Designing a minibinder for a DUF1292 domain-containing protein

The target is a DUF1292 domain-containing protein from the Terrabacteria group: MKVDTIVEMENGENFYIADETVQNGVKYYLANKVDENDEPTTDTKIFKETLDGNDIYLDVVKDESELNYLGAIFLANFSNDLEEEA

The starting binder is: DEEEEKDHQKVKVRKPELTEEQVERWKEQADVIEEQKGDVADVIEKLKKLAGDDEELKELLEEAENIYQKLDLAALVLEIVIYRYEKKAEQ

Co-folded model of the target and the binder:
């Protein structure tokens, strides 16, 4: 899955994927919920990617300690995103 | 036993189409978020001065700090999106 995309969940919610990171072999996404017009809201989530065979699943990260660490990583990762867009 | 309580659902991926008008609204929203962060920071400062050893006020302080973090993450997303849009526009 790539950053700068919108993921459509089967439950009807849509999220813009702003950034990604890999920590301890697990991929996470920094995402923002978008409304019916693809406009960003302030509802920001971090998703955990889980692979199950051929399927990709996203789960919301809810643990406060994990959110703190991942948030700091995404802030630092911003400089690296400038290089990865090549 | 809920058969449809799955978070592990296949996602569909599509490309956003961002307009200059949307990005301008996002810049305005980023300004609003910074103002809200300032308001929450003021509450946090007051709670730090009042709390001392009061456990209930310490819990309120932690809650306020969590709100600040959520605002900080929302601002980060907006900053990243605005940056990407402006980089694409420069090409």
């Amino acid at each position: 899955m790539k950053v700068d995309t919108i993921v459509e969940m089967e439950n009807g919610e849509n999220f813009y994927i702003a950034d990604e990171t890999v920590q301890n072999g697990v991929k996470y996404y920094l995402a923002n919920k978008v409304d019916e017009n693809d406009e960003p809201t302030t509802d920001t989530k971090i998703f955990k990617e889980t692979l199950d065979g051929n399927d990709i699943y996203l789960d919301v990260v809810k643990d406060e300690s994990e959110l703190n660490y991942l948030g700091a990583i995404f802030l630092a990762n911003f400089s690296n995103d400038l290089e990865e867009e090549a | 036993d809920e058969e449809e309580e799955k978070d592990h659902q296949k996602v569909k991926v599509r490309k956003p189409e961002l307009t200059e008008e949307q990005v301008e609204r996002w810049k305005e929203q980023a300004d609003v978020i910074e103002e809200q962060k300032g308001d929450v920071a003021d509450v946090i400062e007051k709670l730090k001065k009042l709390a001392g050893d009061d456990e209930e006020l310490k819990e309120l302080l932690e809650e306020a700090e969590n709100i600040y973090q959520k605002l900080d993450l929302a601002a980060l997303v907006l900053e990243i999106v605005i940056y990407r849009y402006e980089k694409k526009a420069e090409q």

Every structure and every effect on binding described here comes from computation, not experiment.

Q: Does R84F/K88R in the binder compromise binding relative to the starting sequence?

A: No, it is predicted to match it. F84 gives up arginine's hydrogen bond to the backbone of target A18 but still lies against target V3 and D4, while R88 preserves the salt bridge to that aspartate. The starting binder remains the parent sequence.

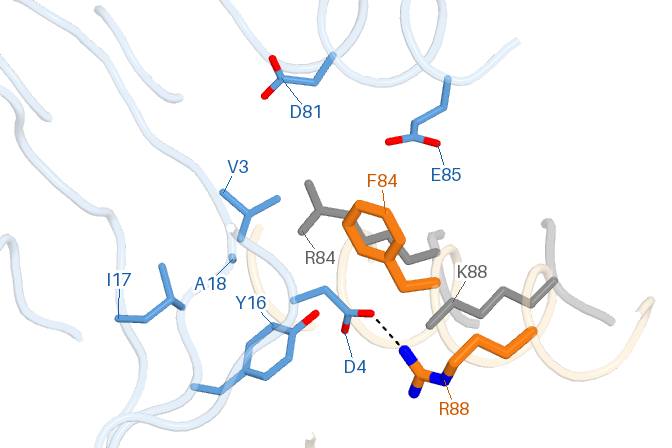
R84F/K88R near target V3, D4 and A18, with old side chains gray, new ones orange and target residues blue. Dashes in these pictures mark polar contacts in a single prediction; the text follows the consensus of the predictions, so the two can differ.

Q: Does the binder bind the target better with Q9N/A74S/K88R?

A: No, predicted binding is about the same. N9 gains hydrogen bonding to the backbone of target L58, S74 bonds to target T44, and R88 keeps the salt bridge. With no net benefit, the variant is set aside.

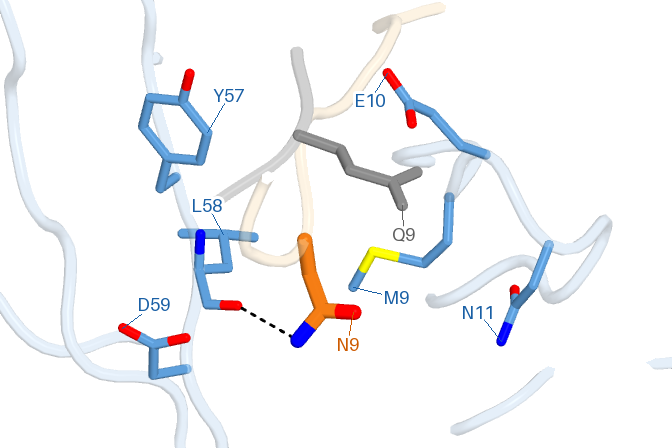
Q9N beside target M9 and L58.

Q: Does D7N/Q9F/K10A strengthen how the binder holds onto the target?

A: No, modelled binding stays roughly where it was. These positions only graze the target before and after. Binder V11 gains a backbone bond to target E8, but binder H8 loses contacts. The parent sequence stands.

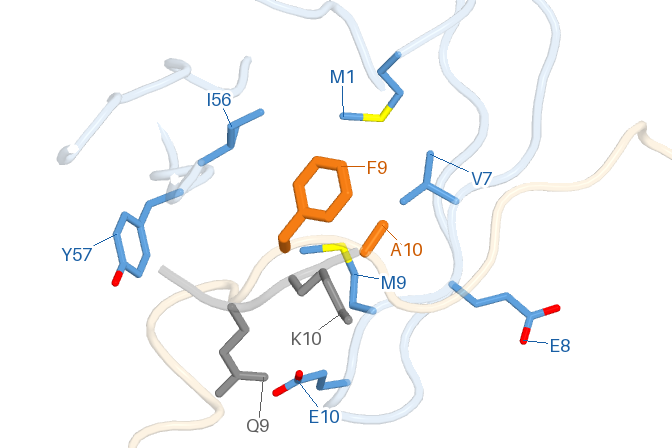
Q9F/K10A near target E8, E10 and I56.

Q: Does P16A/L78H compromise binding relative to the parent sequence?

A: No, it is a predicted improvement, and both substitutions are carried forward. Unlike proline, alanine has a backbone NH to donate, and A16, in a binder loop, now forms a backbone hydrogen bond with target D4. H78 touches target P40 more lightly than leucine does. The new bond is a plausible cause, though neither substitution is tested alone.

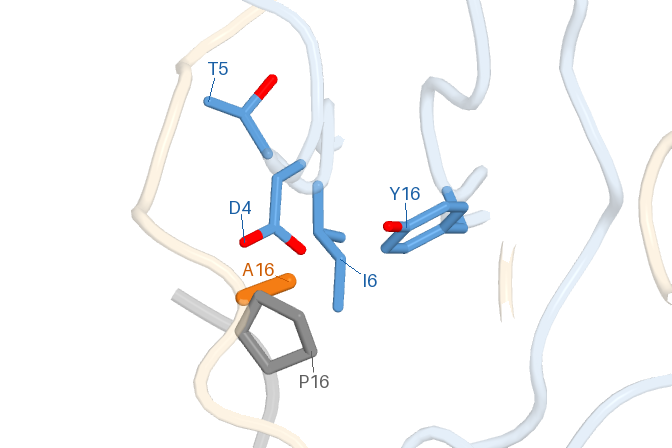
P16A among target D4, T5, I6 and Y16.

Q: Does the binder bind better with L18E/R25E/V81I?

A: No, predicted binding is worse. I81 adds contact with target A18, but E18 lands near target D4, and E25 replaces an arginine beside target E39. Repulsion between these acidic groups probably contributes.

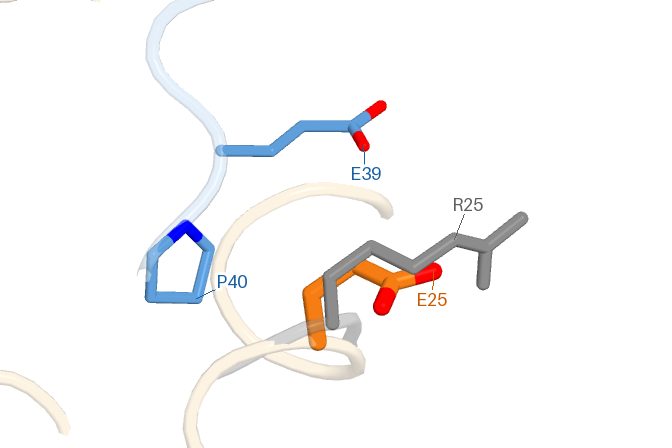
R25E beside target E39 and P40.

Q: Does I33Y, in the second helix, strengthen the binder's hold?

A: Yes, it is predicted to, and this becomes the parent sequence. Local contacts do not explain it, since tyrosine only brushes target T42, against which isoleucine sits closely. The benefit may be indirect, as binder A16 and Y85 gain contacts with target D4.

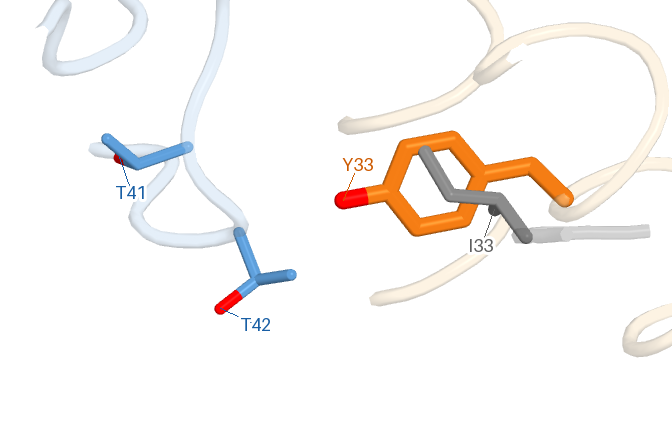
I33Y beside target T41 and T42.

Q: Does E5F/D7R/R14Q compromise binding?

A: Yes, severely in the model. On the binder's strand, R14 pairs backbones with target I6 and forms salt bridges with target E8 and D38, and neutral glutamine loses all of these. R7 drops a salt bridge to target K62, while position 5 makes no lasting contact. The damage at 14 is the likeliest cause.

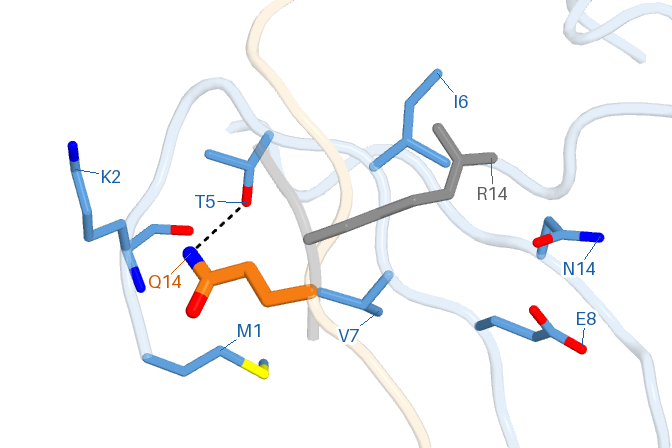
R14Q near target I6, V7 and E8.

Q: Does the binder bind the target better with A16R/L18R/Q22H?

A: No, predicted binding is far worse. Both loop arginines form salt bridges with target D4, and H22 meets target D38 and E39. However, D4 loses its hydrogen bonds to binder residues 16 and 85, suggesting that opposite charge cannot replace a close fit.

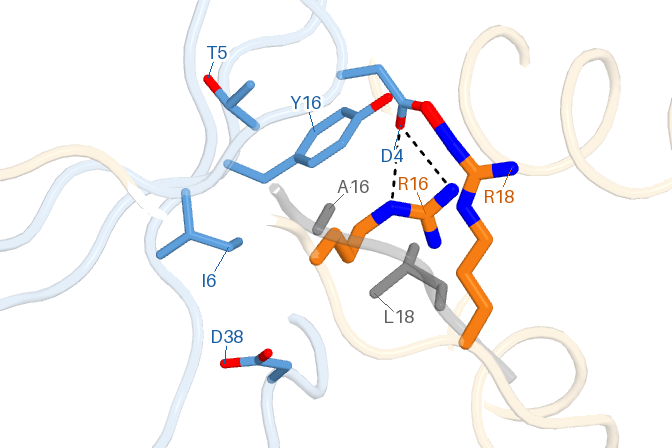
A16R/L18R around target D4 and Y16.

Q: Does N66W/L73F/Y83Q, along the third helix, strengthen binding?

A: No, computed binding gets much weaker. W66 loses a hydrogen bond to target E64, F73 leaves target L30 and I46, and Q83 no longer reaches target L82 or E85. Lost hydrophobic packing probably matters, though no single substitution can be blamed.

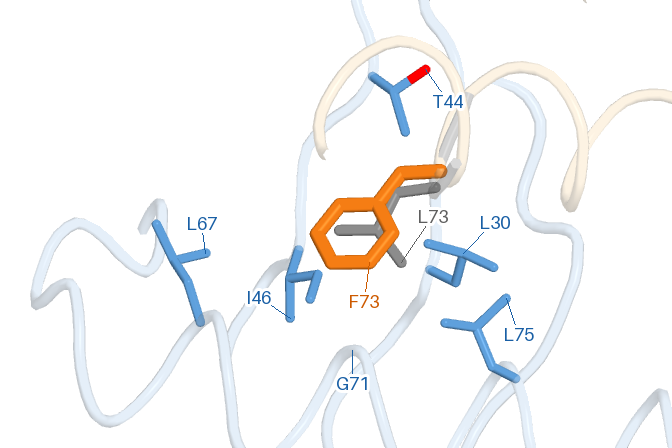
L73F among target L30, I46 and G71.

Q: Does R84Y compromise binding relative to the parent sequence?

A: Yes, the predicted loss is large. Tyrosine stays against target D4 but loses target V3 and the hydrogen bonds to target Y16 and A18. Since R84F/K88R is tolerated in the starting binder, the cost may depend on the surrounding sequence or on tyrosine's hydroxyl.

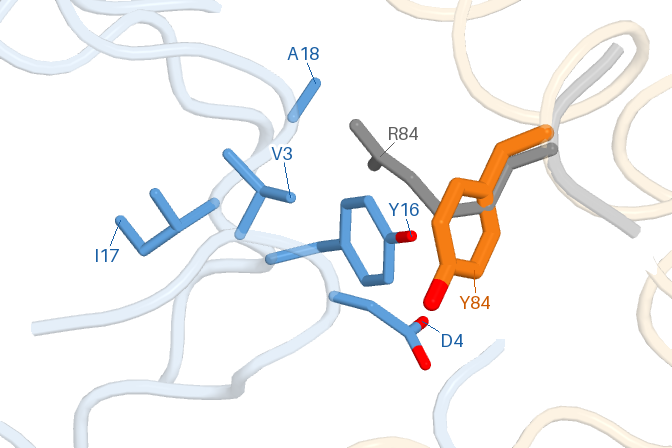
R84Y near target V3, D4, Y16 and A18.

Q: Does the binder bind better with H8G/V11L/V77A?

A: No, modelled binding is worse. Glycine loses histidine's packing and hydrogen bonds around target D59, L11 loses target M9 and a backbone bond to target I56, and the small A77 no longer reaches target A18 or N32. Any of these could contribute.

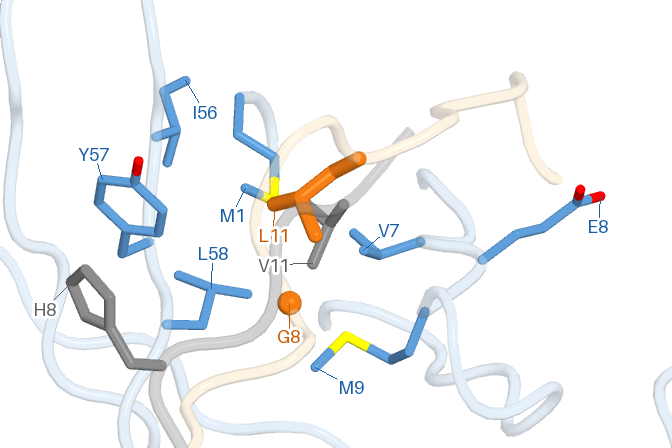
H8G/V11L near target V7, M9, I56 and L58.

Q: Does Y33F/E79R strengthen how the binder holds onto the target?

A: No, predicted binding gets far weaker. F33 settles against target T42, and R79 lies on target F78 as glutamate does, so direct contacts offer little explanation. Binder A16, V77 and H78 lose packing, hinting at a wider shift.

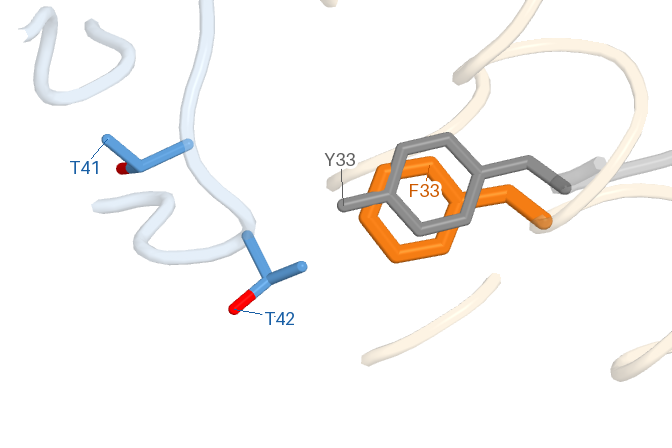
Y33F beside target T41 and T42.

Q: Does R14K compromise binding?

A: Yes, computed binding falls sharply. Lysine keeps the backbone bond to target I6 and the salt bridge to target D38, but misses target E8. Nearby, binder A16 loses its bond to target D4. Positive charge alone seems insufficient, and arginine's broader tip may help position the strand.

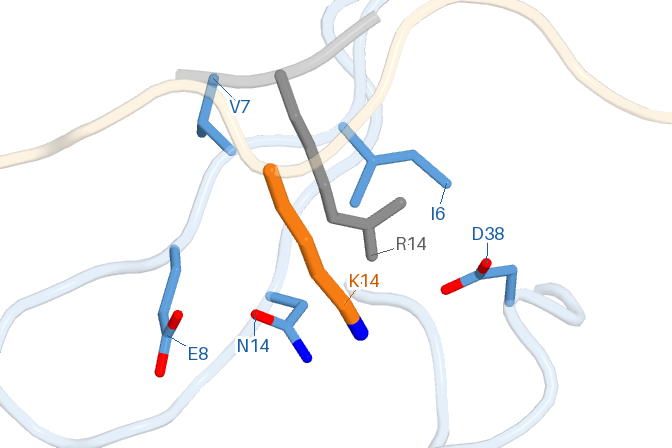
R14K among target I6, E8 and D38.

Q: Does the binder bind the target better with D7N/V11L?

A: No, the prediction is worse. Uncharged N7 loses the salt bridge to target K62, and L11 trades target M9 and L58 for M1. The neighbouring binder loop also loses hydrogen bonds to target E10 and N11. Either substitution could be responsible.

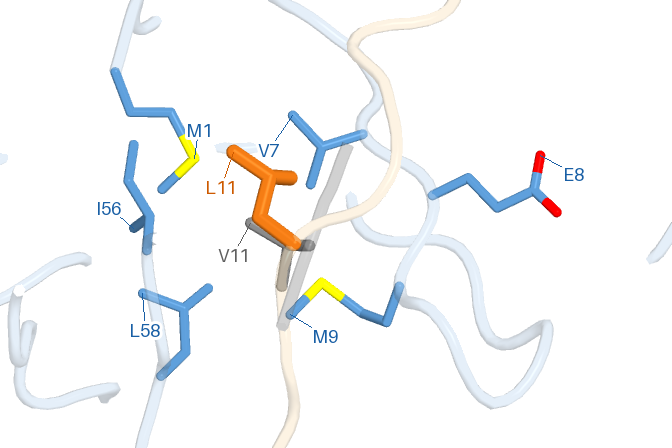
V11L near target M1, M9 and L58.

Q: Does K15E strengthen the binder's hold?

A: No, expected binding stays roughly level. Either side chain only skims target D4 and T5, which may be why this strand position tolerates a charge reversal. The parent sequence keeps K15.

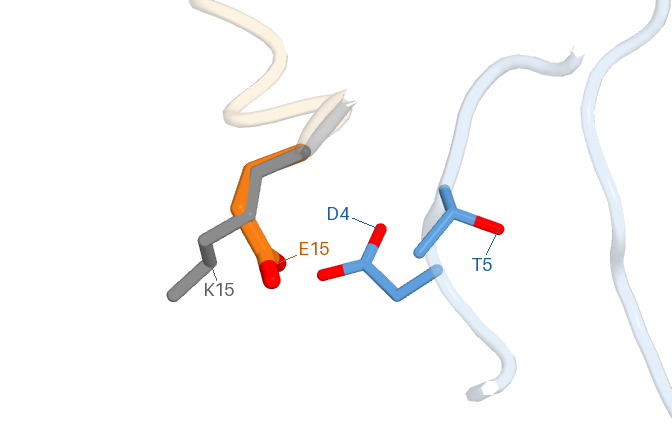
K15E beside target D4 and T5.

Q: Does D7S/K12R/R14Y compromise binding?

A: Yes, heavily in the prediction. R12 gains a salt bridge to target E8, but S7 loses the one to target K62, and Y14 gives up both of arginine's bridges and the backbone pairing with target I6. This again suggests a need for R14.

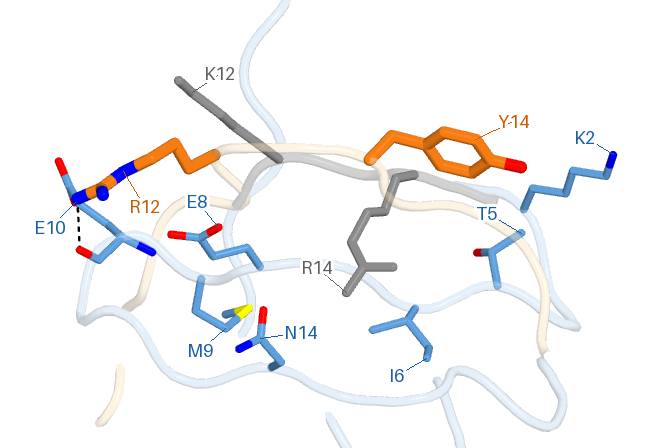
K12R/R14Y near target T5, I6, E8 and E10.

Q: Does the binder bind better with R25T/Q69F/K88D?

A: No, modelled binding is worse. T25 hydrogen-bonds to target E39, and F69 gains packing against target L67, N68 and G71. Acidic D88, however, cannot keep lysine's salt bridge to target D4, a loss that may outweigh those gains.

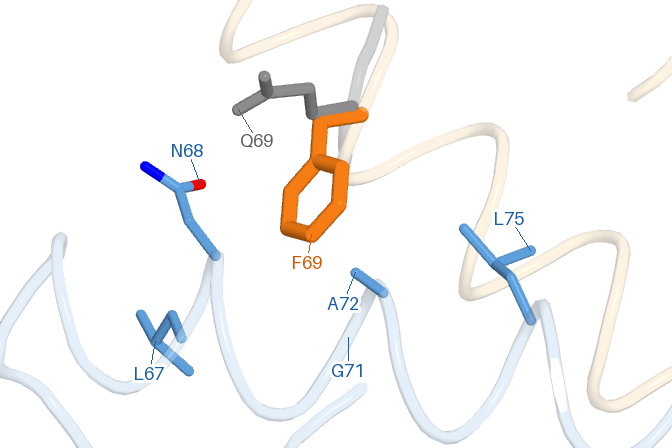
Q69F beside target L67, N68 and G71.

Q: Does E5Y/V11L/K70R strengthen how the binder holds onto the target?

A: Yes, predicted binding is stronger, and all three are carried forward. Where K70 in the third helix has no lasting contact, arginine forms a salt bridge with target E64, rests on target L67 and hydrogen-bonds to target N68. Y5 stays off the target, and L11 loses target M9 and I56. R70 is thus a plausible source of the gain, although it is not tested alone.

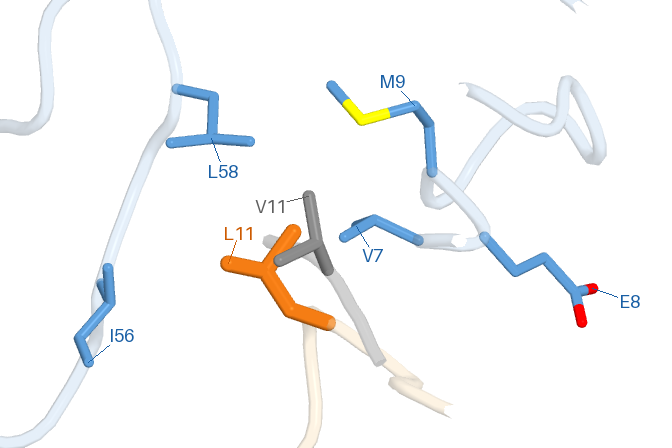
V11L near target V7, I56 and L58.

Q: Does Y85V compromise binding relative to the parent sequence?

A: Yes, it is predicted to. From the end of the third helix, tyrosine lies against target D4 and hydrogen-bonds to it. Valine, shorter and without a hydroxyl, does neither, which likely explains the loss.

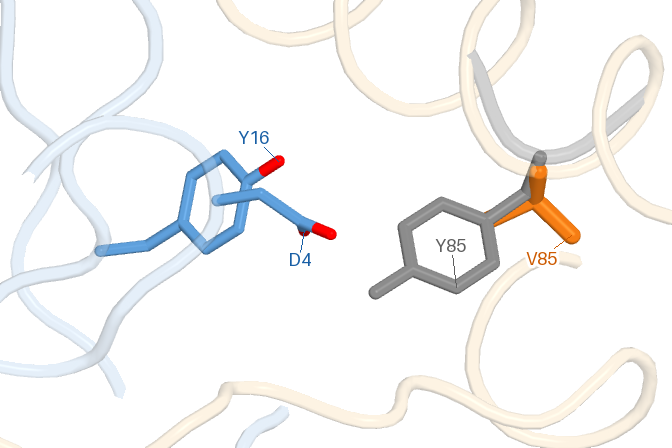
Y85V near target D4 and Y16.

The best design overall carries E5Y/V11L/P16A/I33Y/K70R/L78H and is predicted to bind far better than the start: DEEEYKDHQKLKVRKAELTEEQVERWKEQADVYEEQKGDVADVIEKLKKLAGDDEELKELLEEAENIYQRLDLAALVHEIVIYRYEKKAEQ

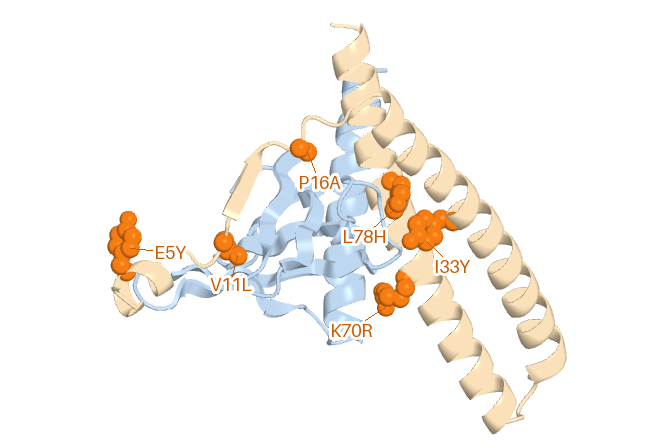
The final complex, with the target pale blue, the binder pale orange and side chains that differ from the start as orange spheres.

The predictions favor a binder whose strand and adjoining loop pair backbones with target E8, I6 and D4, through K12, R14 and a small A16. Along the third helix, they favor hydrophobic L73, L76, V77, I80 and Y83 against the surface formed by target A18, L30, I46, F78 and L82. Around these sit basic or hydrogen-bonding side chains facing the target's acids: R25 by E39, R70 by E64, and R84, Y85 and K88 by D4. Tyrosine is preferred at binder position 33, for reasons the contacts leave unclear.

The predictions disfavor replacing binder R14, even with lysine, and making R84Y or Y85V. With less certainty, because the substitutions come in groups, they also disfavor acidic residues at binder positions 18, 25 and 88, bulky ones at 16 and 73, and smaller ones at 8, 77 and 83.